The target is a YbgC/YbaW family acyl-CoA thioester hydrolase from Leptospira.

Target sequence: MPHTTEIPVLWSHLDANGHVNNGIYQSYFDEARIQALENEGFSIKEMREKKVGPVMLKAELSYHKPLHHPDAVRIETGFRDMSKIKGKVIQNMYRISDGALVCEAIFSALFFDFEKNRPWKIPDSFLEKFKADGILNRSQSHP

Starting binder sequence: GRVRFRLTVIRPPEDGPDPERVIIEPEEVDEDLFDVLSRVDDVVMRILAEPGVLEVEVVVEPVN

Folding the sequences together gives this model.
């Protein structure tokens, strides 16, 4: 089952033309990824303490609709192609006012040990959980 | 590190079943991927607001 995050569009997120800008879409995706990782047992606190975490290497996005205020987004987050050292995060952003798909994203990430400066191999228990929980839009995406 | 980013603008078909795809020349920059995405969001929103634009695709990837 994909993880779902709801985020209100704040007035401060808008530019002079009334559009969400300045990387705010990326901030929404980032918050949703953090919540999904927490749900899978990868707490941000623990990752900071262990000096490990994901590093985003590639992003593929399709933007369909703008965001305005007042509104909110609902982001579905899933994981695909997971291995001990890398994986993909699949995210779909819907605006709540009309359910429209605003943006689709695929982020390719490497699990990294910042202290040792090398790839980090995640525990098998986490890998198994990602495989059990995280398939989103697999039939819609091919390598 | 260095990254390359490319935007593709999708517009309605003119005379056939296939939508028109306009590729904006890729750029290579020495910036963090998130910083590039933040800048690109602004450009994409301007393009998406133009009449007849259906979608904007963005790819940001390492140059290695």

All structures and outcomes described here were computed, and none was measured in an experiment.

The first variant combined Leu33Ile and Glu55Asp and was predicted to bind worse than the starting design, which remained the reference. In the binder's helix, Leu33 had rested on the target's Leu57 and Lys58, whereas isoleucine touched Met56 and Lys58. On the binder's fourth strand, the shorter Asp55 hydrogen-bonded to target His64 but no longer reached Ser62. Either mutation could have caused the loss.

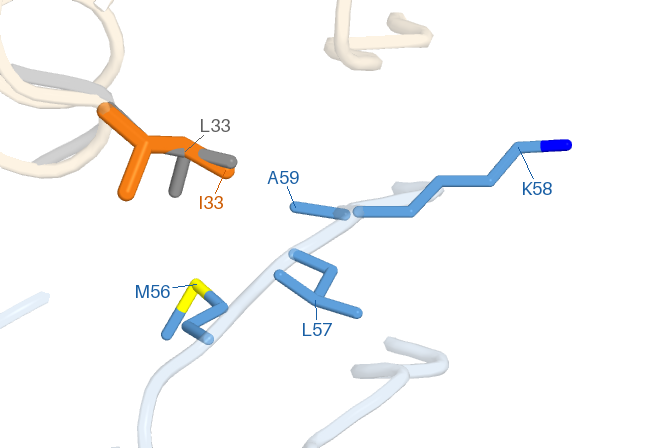
Leu33Ile beside target Met56, Leu57, Lys58 and Ala59, with the old side chain gray, the new one orange and the target blue. Only one of the repeated predictions is pictured each time, with dashes for its possible hydrogen bonds; the text counts only contacts that most of the models share.

Leu33Phe with Val58Tyr left predicted binding about the same, and neither was kept. The phenylalanine lay across target Met56, Lys58 and Ala59. On the binder strand, Tyr58 preserved valine's backbone hydrogen bond to target Leu61, but packed against that residue instead of Tyr63. Binder Asp41 also lost its contacts with target Gln26 and bonded to the Gly23 backbone, so gains and losses may have cancelled.

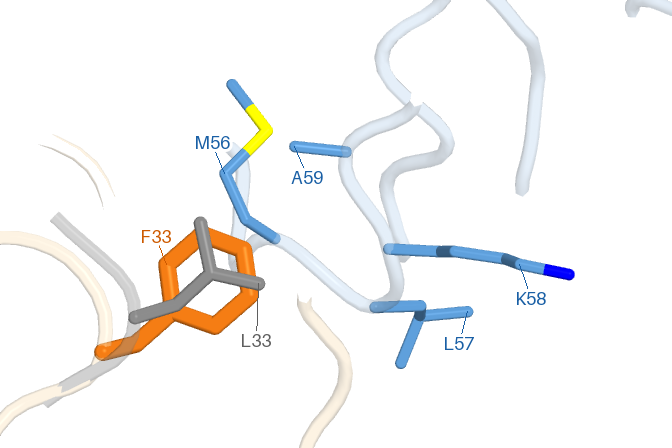
Leu33Phe with target Met56, Leu57, Lys58 and Ala59.

Pairing Arg46Lys with Glu61Asp made no appreciable difference to predicted binding. Helix position 46 had no lasting contact with the target in either form. Asp61, on the binder strand, still touched target Lys58 but gave up the salt bridge that glutamate had made, suggesting that this ion pair contributed little. The reference was unchanged.

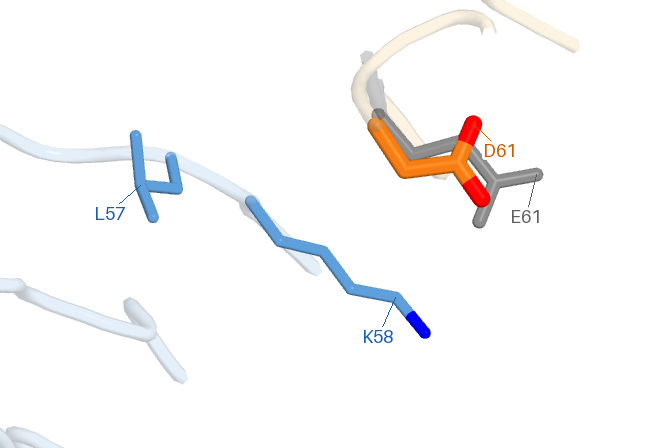
Glu61Asp near target Leu57 and Lys58.

Leu33Phe alone was predicted to bind about as well as the reference and was not adopted. The ring traded target Leu57 for Met56 and Ala59 while keeping Lys58. Neighboring binder Phe34 moved from target Gln26 to Met56, and the salt bridge to Lys58 disappeared. The larger side chain seemed to redistribute the packing without a net benefit.

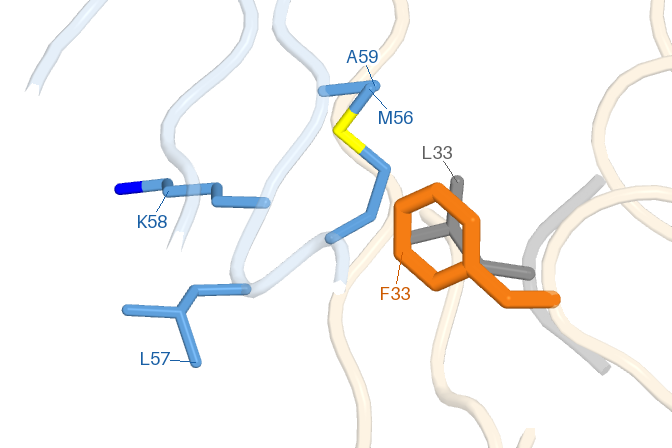
Leu33Phe on its own, with target Met56, Leu57, Lys58 and Ala59.

When Leu33Phe was joined by Pro62Val, the variant was predicted to bind better, and it became the reference. Pro62, toward the end of the binder's fourth strand, had only grazed target Leu57. Valine packed against it and formed a backbone hydrogen bond with it, extending the pairing between binder and target strands. Proline lacks an amide hydrogen and fits poorly into a sheet, whereas valine favors one. Phe33 now covered target Met56 through Ala59. Since Leu33Phe alone had been neutral, the gain probably came from Val62 or from the two acting together.

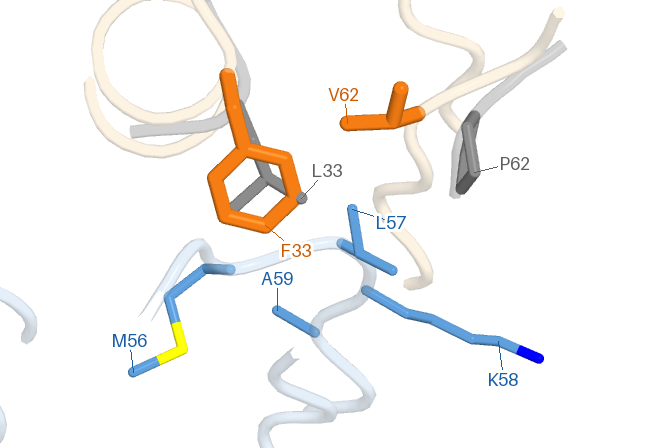
Leu33Phe and Pro62Val against target Met56, Leu57, Lys58 and Ala59.

A variant carrying Asp42Gln and Glu57Ile showed no real change in predicted binding and was set aside. In the helix, Asp42 had contacted target Asn22 and bonded to its backbone. The longer glutamine stayed on Asn22, touched Asn21 and hydrogen-bonded to Asp15, while binder Met45 lost its contact with Asn21. Strand position 57 remained at the fringe of target Leu61 and Ser62.

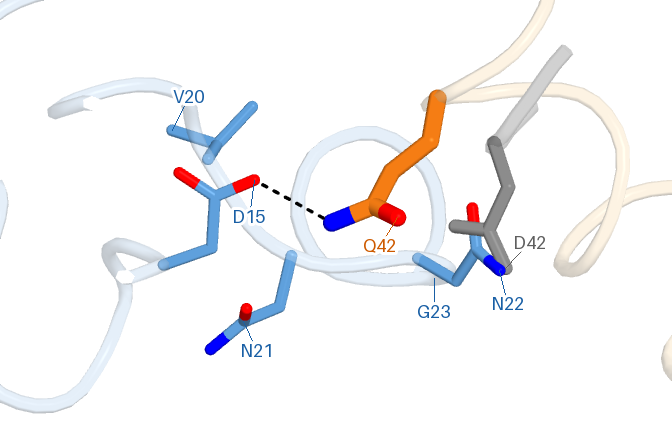
Asp42Gln among target Asp15, Val20, Asn21, Asn22 and Gly23.

With Val62Ile, predicted binding again held level, so valine stayed. Isoleucine made the same backbone hydrogen bond and packing contact with target Leu57. Both residues are β-branched and suit a strand, and the extra carbon apparently added nothing useful.

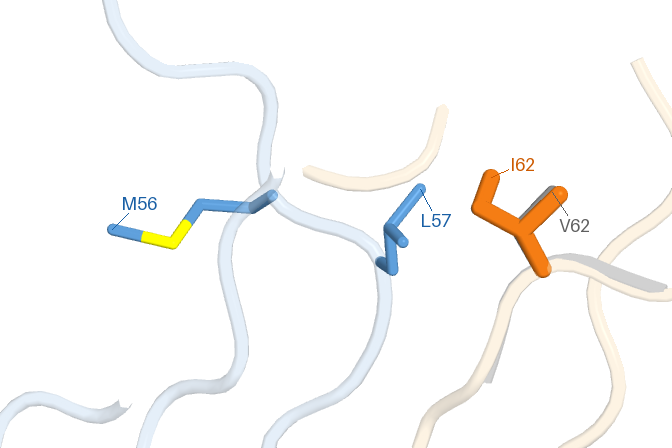
Val62Ile next to target Met56 and Leu57.

Asp41Glu produced a variant predicted to bind far better, and it replaced the reference. From the binder helix, Asp41 had touched target Gly23 and hydrogen-bonded to Tyr63. Glutamate kept those contacts, packed on Tyr25, and added hydrogen bonds to Gln26 and to the backbone of Gly23, Ile24 and Tyr25. That stretch forms the start of a target helix, where backbone amides lack partners within the helix and the helix dipole favors a negative charge. The additional methylene probably let the carboxylate settle there as a cap. Next door, binder Asp42 shifted from target Asn22 to Asn21.

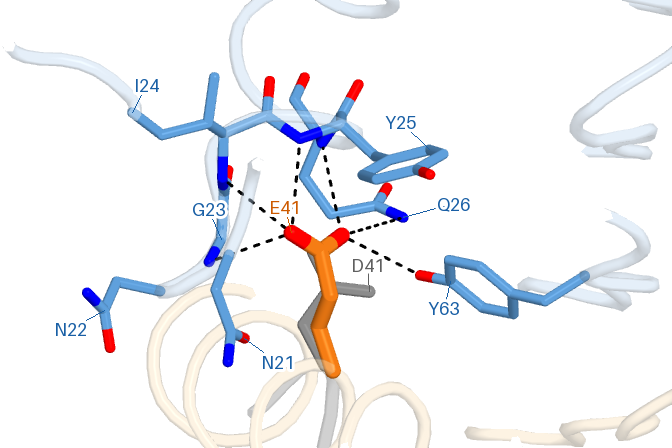
Asp41Glu with target Asn21 through Gln26 and Tyr63.

Val58Tyr, made on this new reference, was predicted to bind far worse and was dropped. The tyrosine retained valine's backbone bond to target Leu61 and its packing on Leu61 and Tyr63, and added a hydrogen bond to Gln26. However, binder Glu41 lost its bond to the target's Ile24 backbone, and binder Asp42 and Met45 lost their contacts with Asn21. Both variants containing Tyr58 thus altered the contacts of position 41. The bulky ring may have crowded that site, at little net cost with aspartate but a high one once glutamate was seated there.

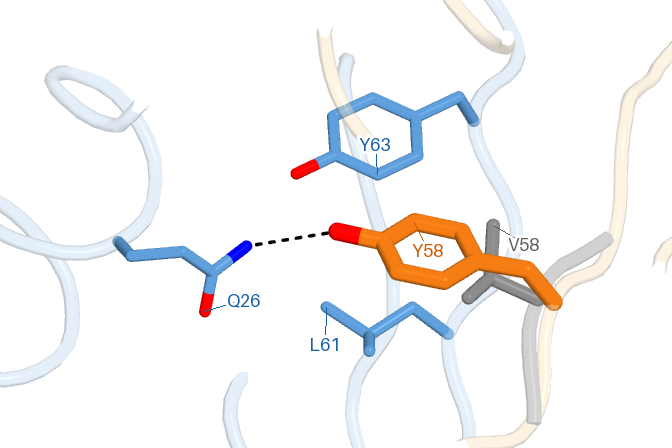
Val58Tyr beside target Gln26, Leu61 and Tyr63.

The helix mutations Val44Ala and Met45Leu together were predicted to bind better, and both were carried forward. Alanine still touched target Tyr63, as valine had. Leucine kept methionine's packing on Tyr25 and Tyr63 but did not reach Asn21, and binder Asp42 lost its hydrogen bond to that residue too. The contacts did not explain the gain. Alanine favors a helix more than valine does, and leucine is less flexible than methionine, but neither mutation was tested separately.

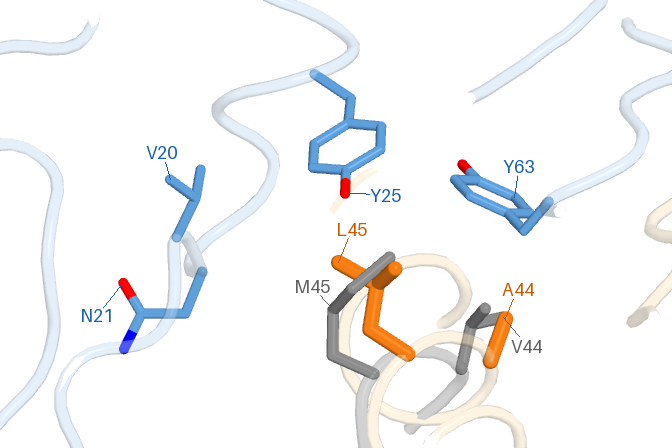
Met45Leu and Val44Ala near target Val20, Asn21, Tyr25 and Tyr63.

For Phe33Leu with Glu41Asp, the prediction was worse binding, and the reference stood. Leu33 held on to target Met56 and Leu57 but lost Lys58. Asp41 still bonded to Gln26, Tyr63 and the Gly23 backbone, yet no longer to the backbone of Ile24, Tyr25 or Gln26. Given the earlier single mutations at these positions, the less complete helix cap was the likelier cause.

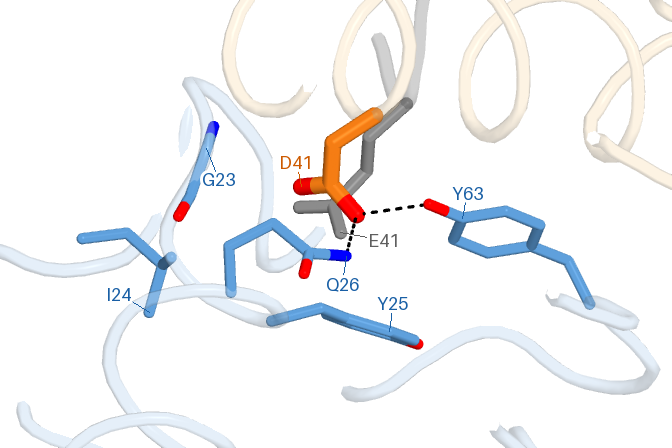
Glu41Asp with target Gly23, Ile24, Tyr25, Gln26 and Tyr63.

Ala44Val combined with Leu48Arg was predicted to bind far worse and was not retained. The variant could not be placed reliably on the target, so its contacts were unknown. In the reference, binder Ala44 touched target Tyr63, and Leu48 lay against Tyr63, His64 and Lys65. Valine at 44 had been tolerated earlier, which cast more suspicion on the arginine, a positive charge replacing a hydrophobic contact near a target lysine.

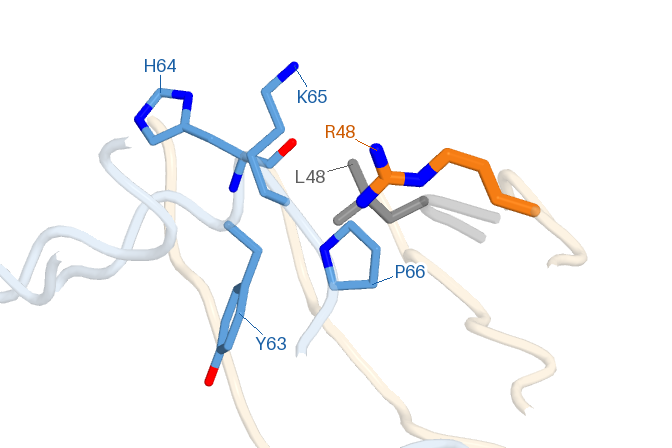
Leu48Arg, with the variant overlaid on the reference pose, beside target Tyr63, His64, Lys65 and Pro66.

Worse binding was predicted for Ser38Asp with Glu41Asp, leaving the reference in place. In the binder helix, Asp38 packed on target Gly23, which serine had only brushed. Asp41 bonded to the backbone of Gly23 and Tyr25 but missed that of Ile24 and Gln26, and binder Leu37 lost contact with target Ala59. The result again fitted a preference for the longer acid at 41, although Asp38 may have shared the blame.

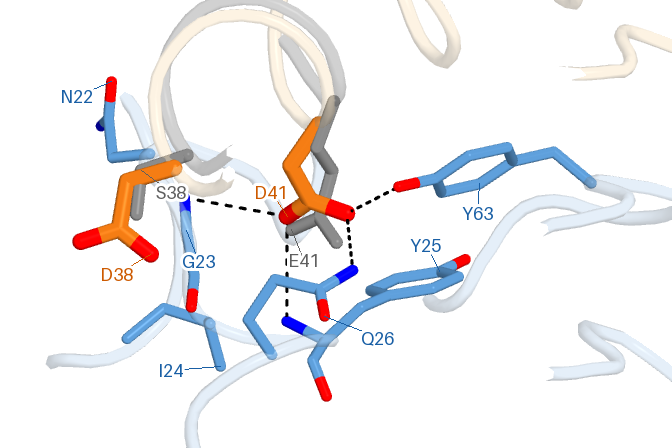
Glu41Asp and Ser38Asp near target Asn22 through Gln26 and Tyr63.

Glu61Asp by itself had essentially no effect on predicted binding and was not kept. Both side chains touched target Lys58. The reference no longer had a salt bridge there, so shortening this strand residue presumably had little to disrupt.

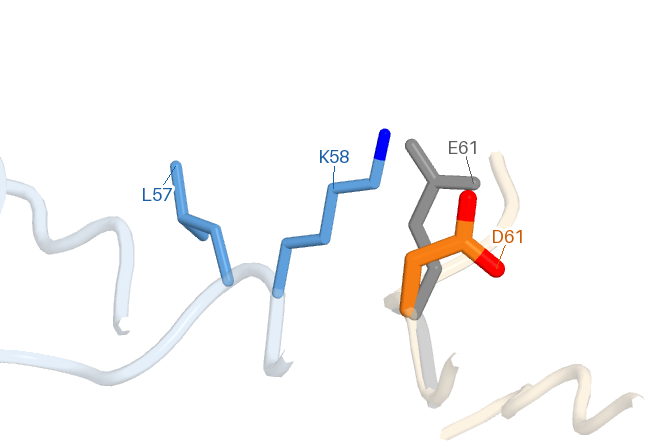
Glu61Asp beside target Leu57 and Lys58.

The variant with Glu55Arg and Val58Gly was predicted to bind far worse and was discarded. No dependable binding arrangement emerged for it. In the reference, binder Glu55 hydrogen-bonded to target Ser62 and touched His64, while Val58 packed on Leu61 and Tyr63 from the middle of the paired strand. Glycine would remove that packing and loosen the strand, and arginine would reverse the charge at 55. Their effects could not be separated.

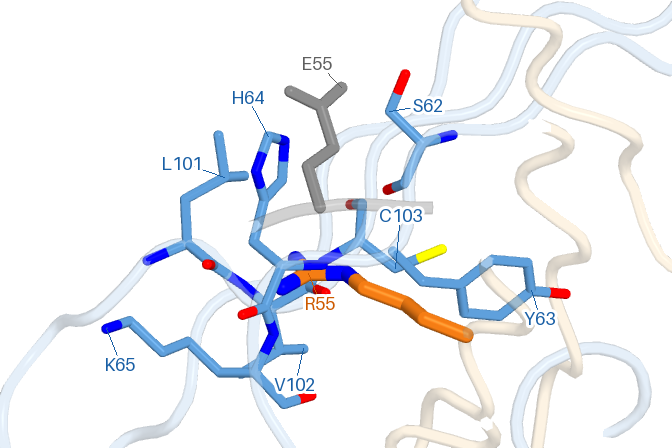
Glu55Arg, with the variant overlaid on the reference pose, near target Ser62 through Lys65 and Leu101 through Cys103.

Leu54Ile scarcely altered predicted binding, and leucine was retained. At the beginning of the binder's fourth strand, either side chain only skimmed target Tyr63 and His64, which probably explained why its shape mattered so little.

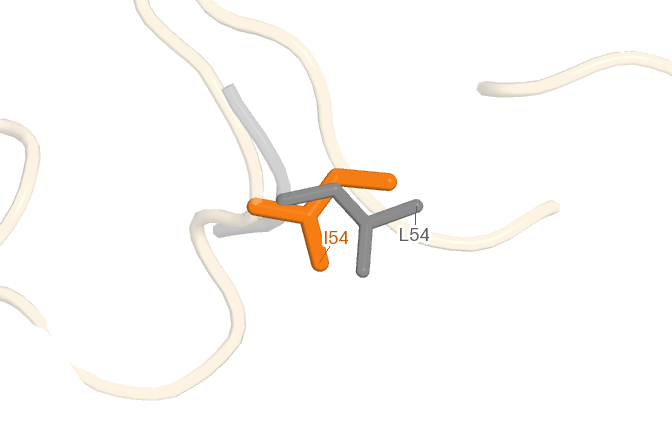
Leu54Ile, with no target residue near enough to be drawn.

Glu61Ile was predicted to bind much like the reference and was not taken up. Isoleucine rested on target Lys58 as glutamate had, while binder Val59 lost contact with target Glu60. Removing the charge outright supported the view that position 61 did not need an acid.

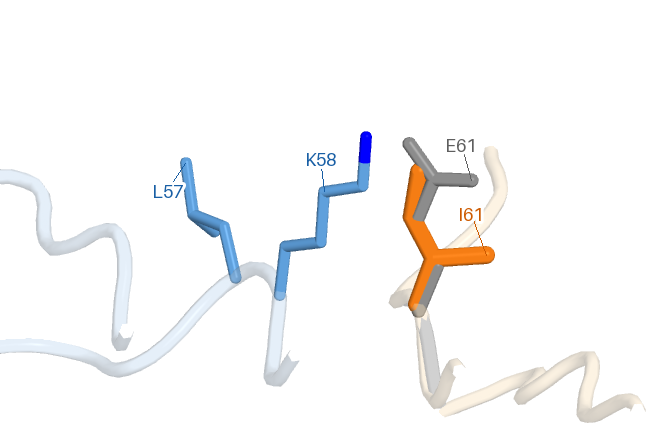
Glu61Ile near target Leu57 and Lys58.

The best design overall was the reference established by Val44Ala and Met45Leu, which also carried Leu33Phe, Asp41Glu and Pro62Val. It was predicted to bind far better than the starting design, with a confidently modelled interface.

Final binder sequence: GRVRFRLTVIRPPEDGPDPERVIIEPEEVDEDFFDVLSRVEDVALRILAEPGVLEVEVVVEVVN

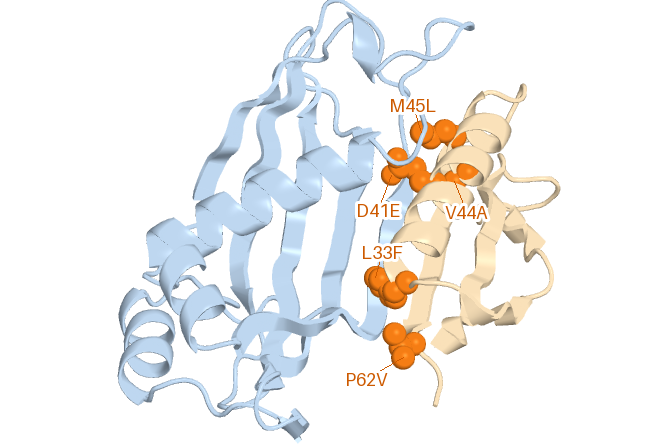
The final complex, with the target pale blue, the binder pale orange and the side chains that differ from the start shown as orange spheres.

For this target, the predictions favored a binder that paired a strand with the target's Leu57 to Tyr63 segment and laid a helix alongside it. Binder Val56, Val58, Val60 and Val62 made the backbone hydrogen bonds, to target Tyr63, Leu61, Ala59 and Leu57 respectively. Valine or isoleucine at 62 was preferable to proline, and compact valine was the safest choice at 58. On the helix, the clearest preference was glutamate at 41, long enough to cap the target's Gly23 to Gln26 backbone while bonding to Gln26 and Tyr63. Hydrophobic side chains completed the interface: binder Ala44, Leu45 and Leu48 around target Tyr63, Leu37 on Gln26 and Ala59, and Phe33 and Phe34 at Met56.

The predictions argued against shortening binder Glu41 or placing tyrosine at 58 alongside it. Arginine at 48, glycine at 58, isoleucine at 33, and aspartate or arginine at 55 also merited caution, though each appeared only in a losing pair. The substitutions tried at binder positions 42, 46, 54, 57 and 61 made little difference, and a salt bridge to target Lys58 appeared dispensable.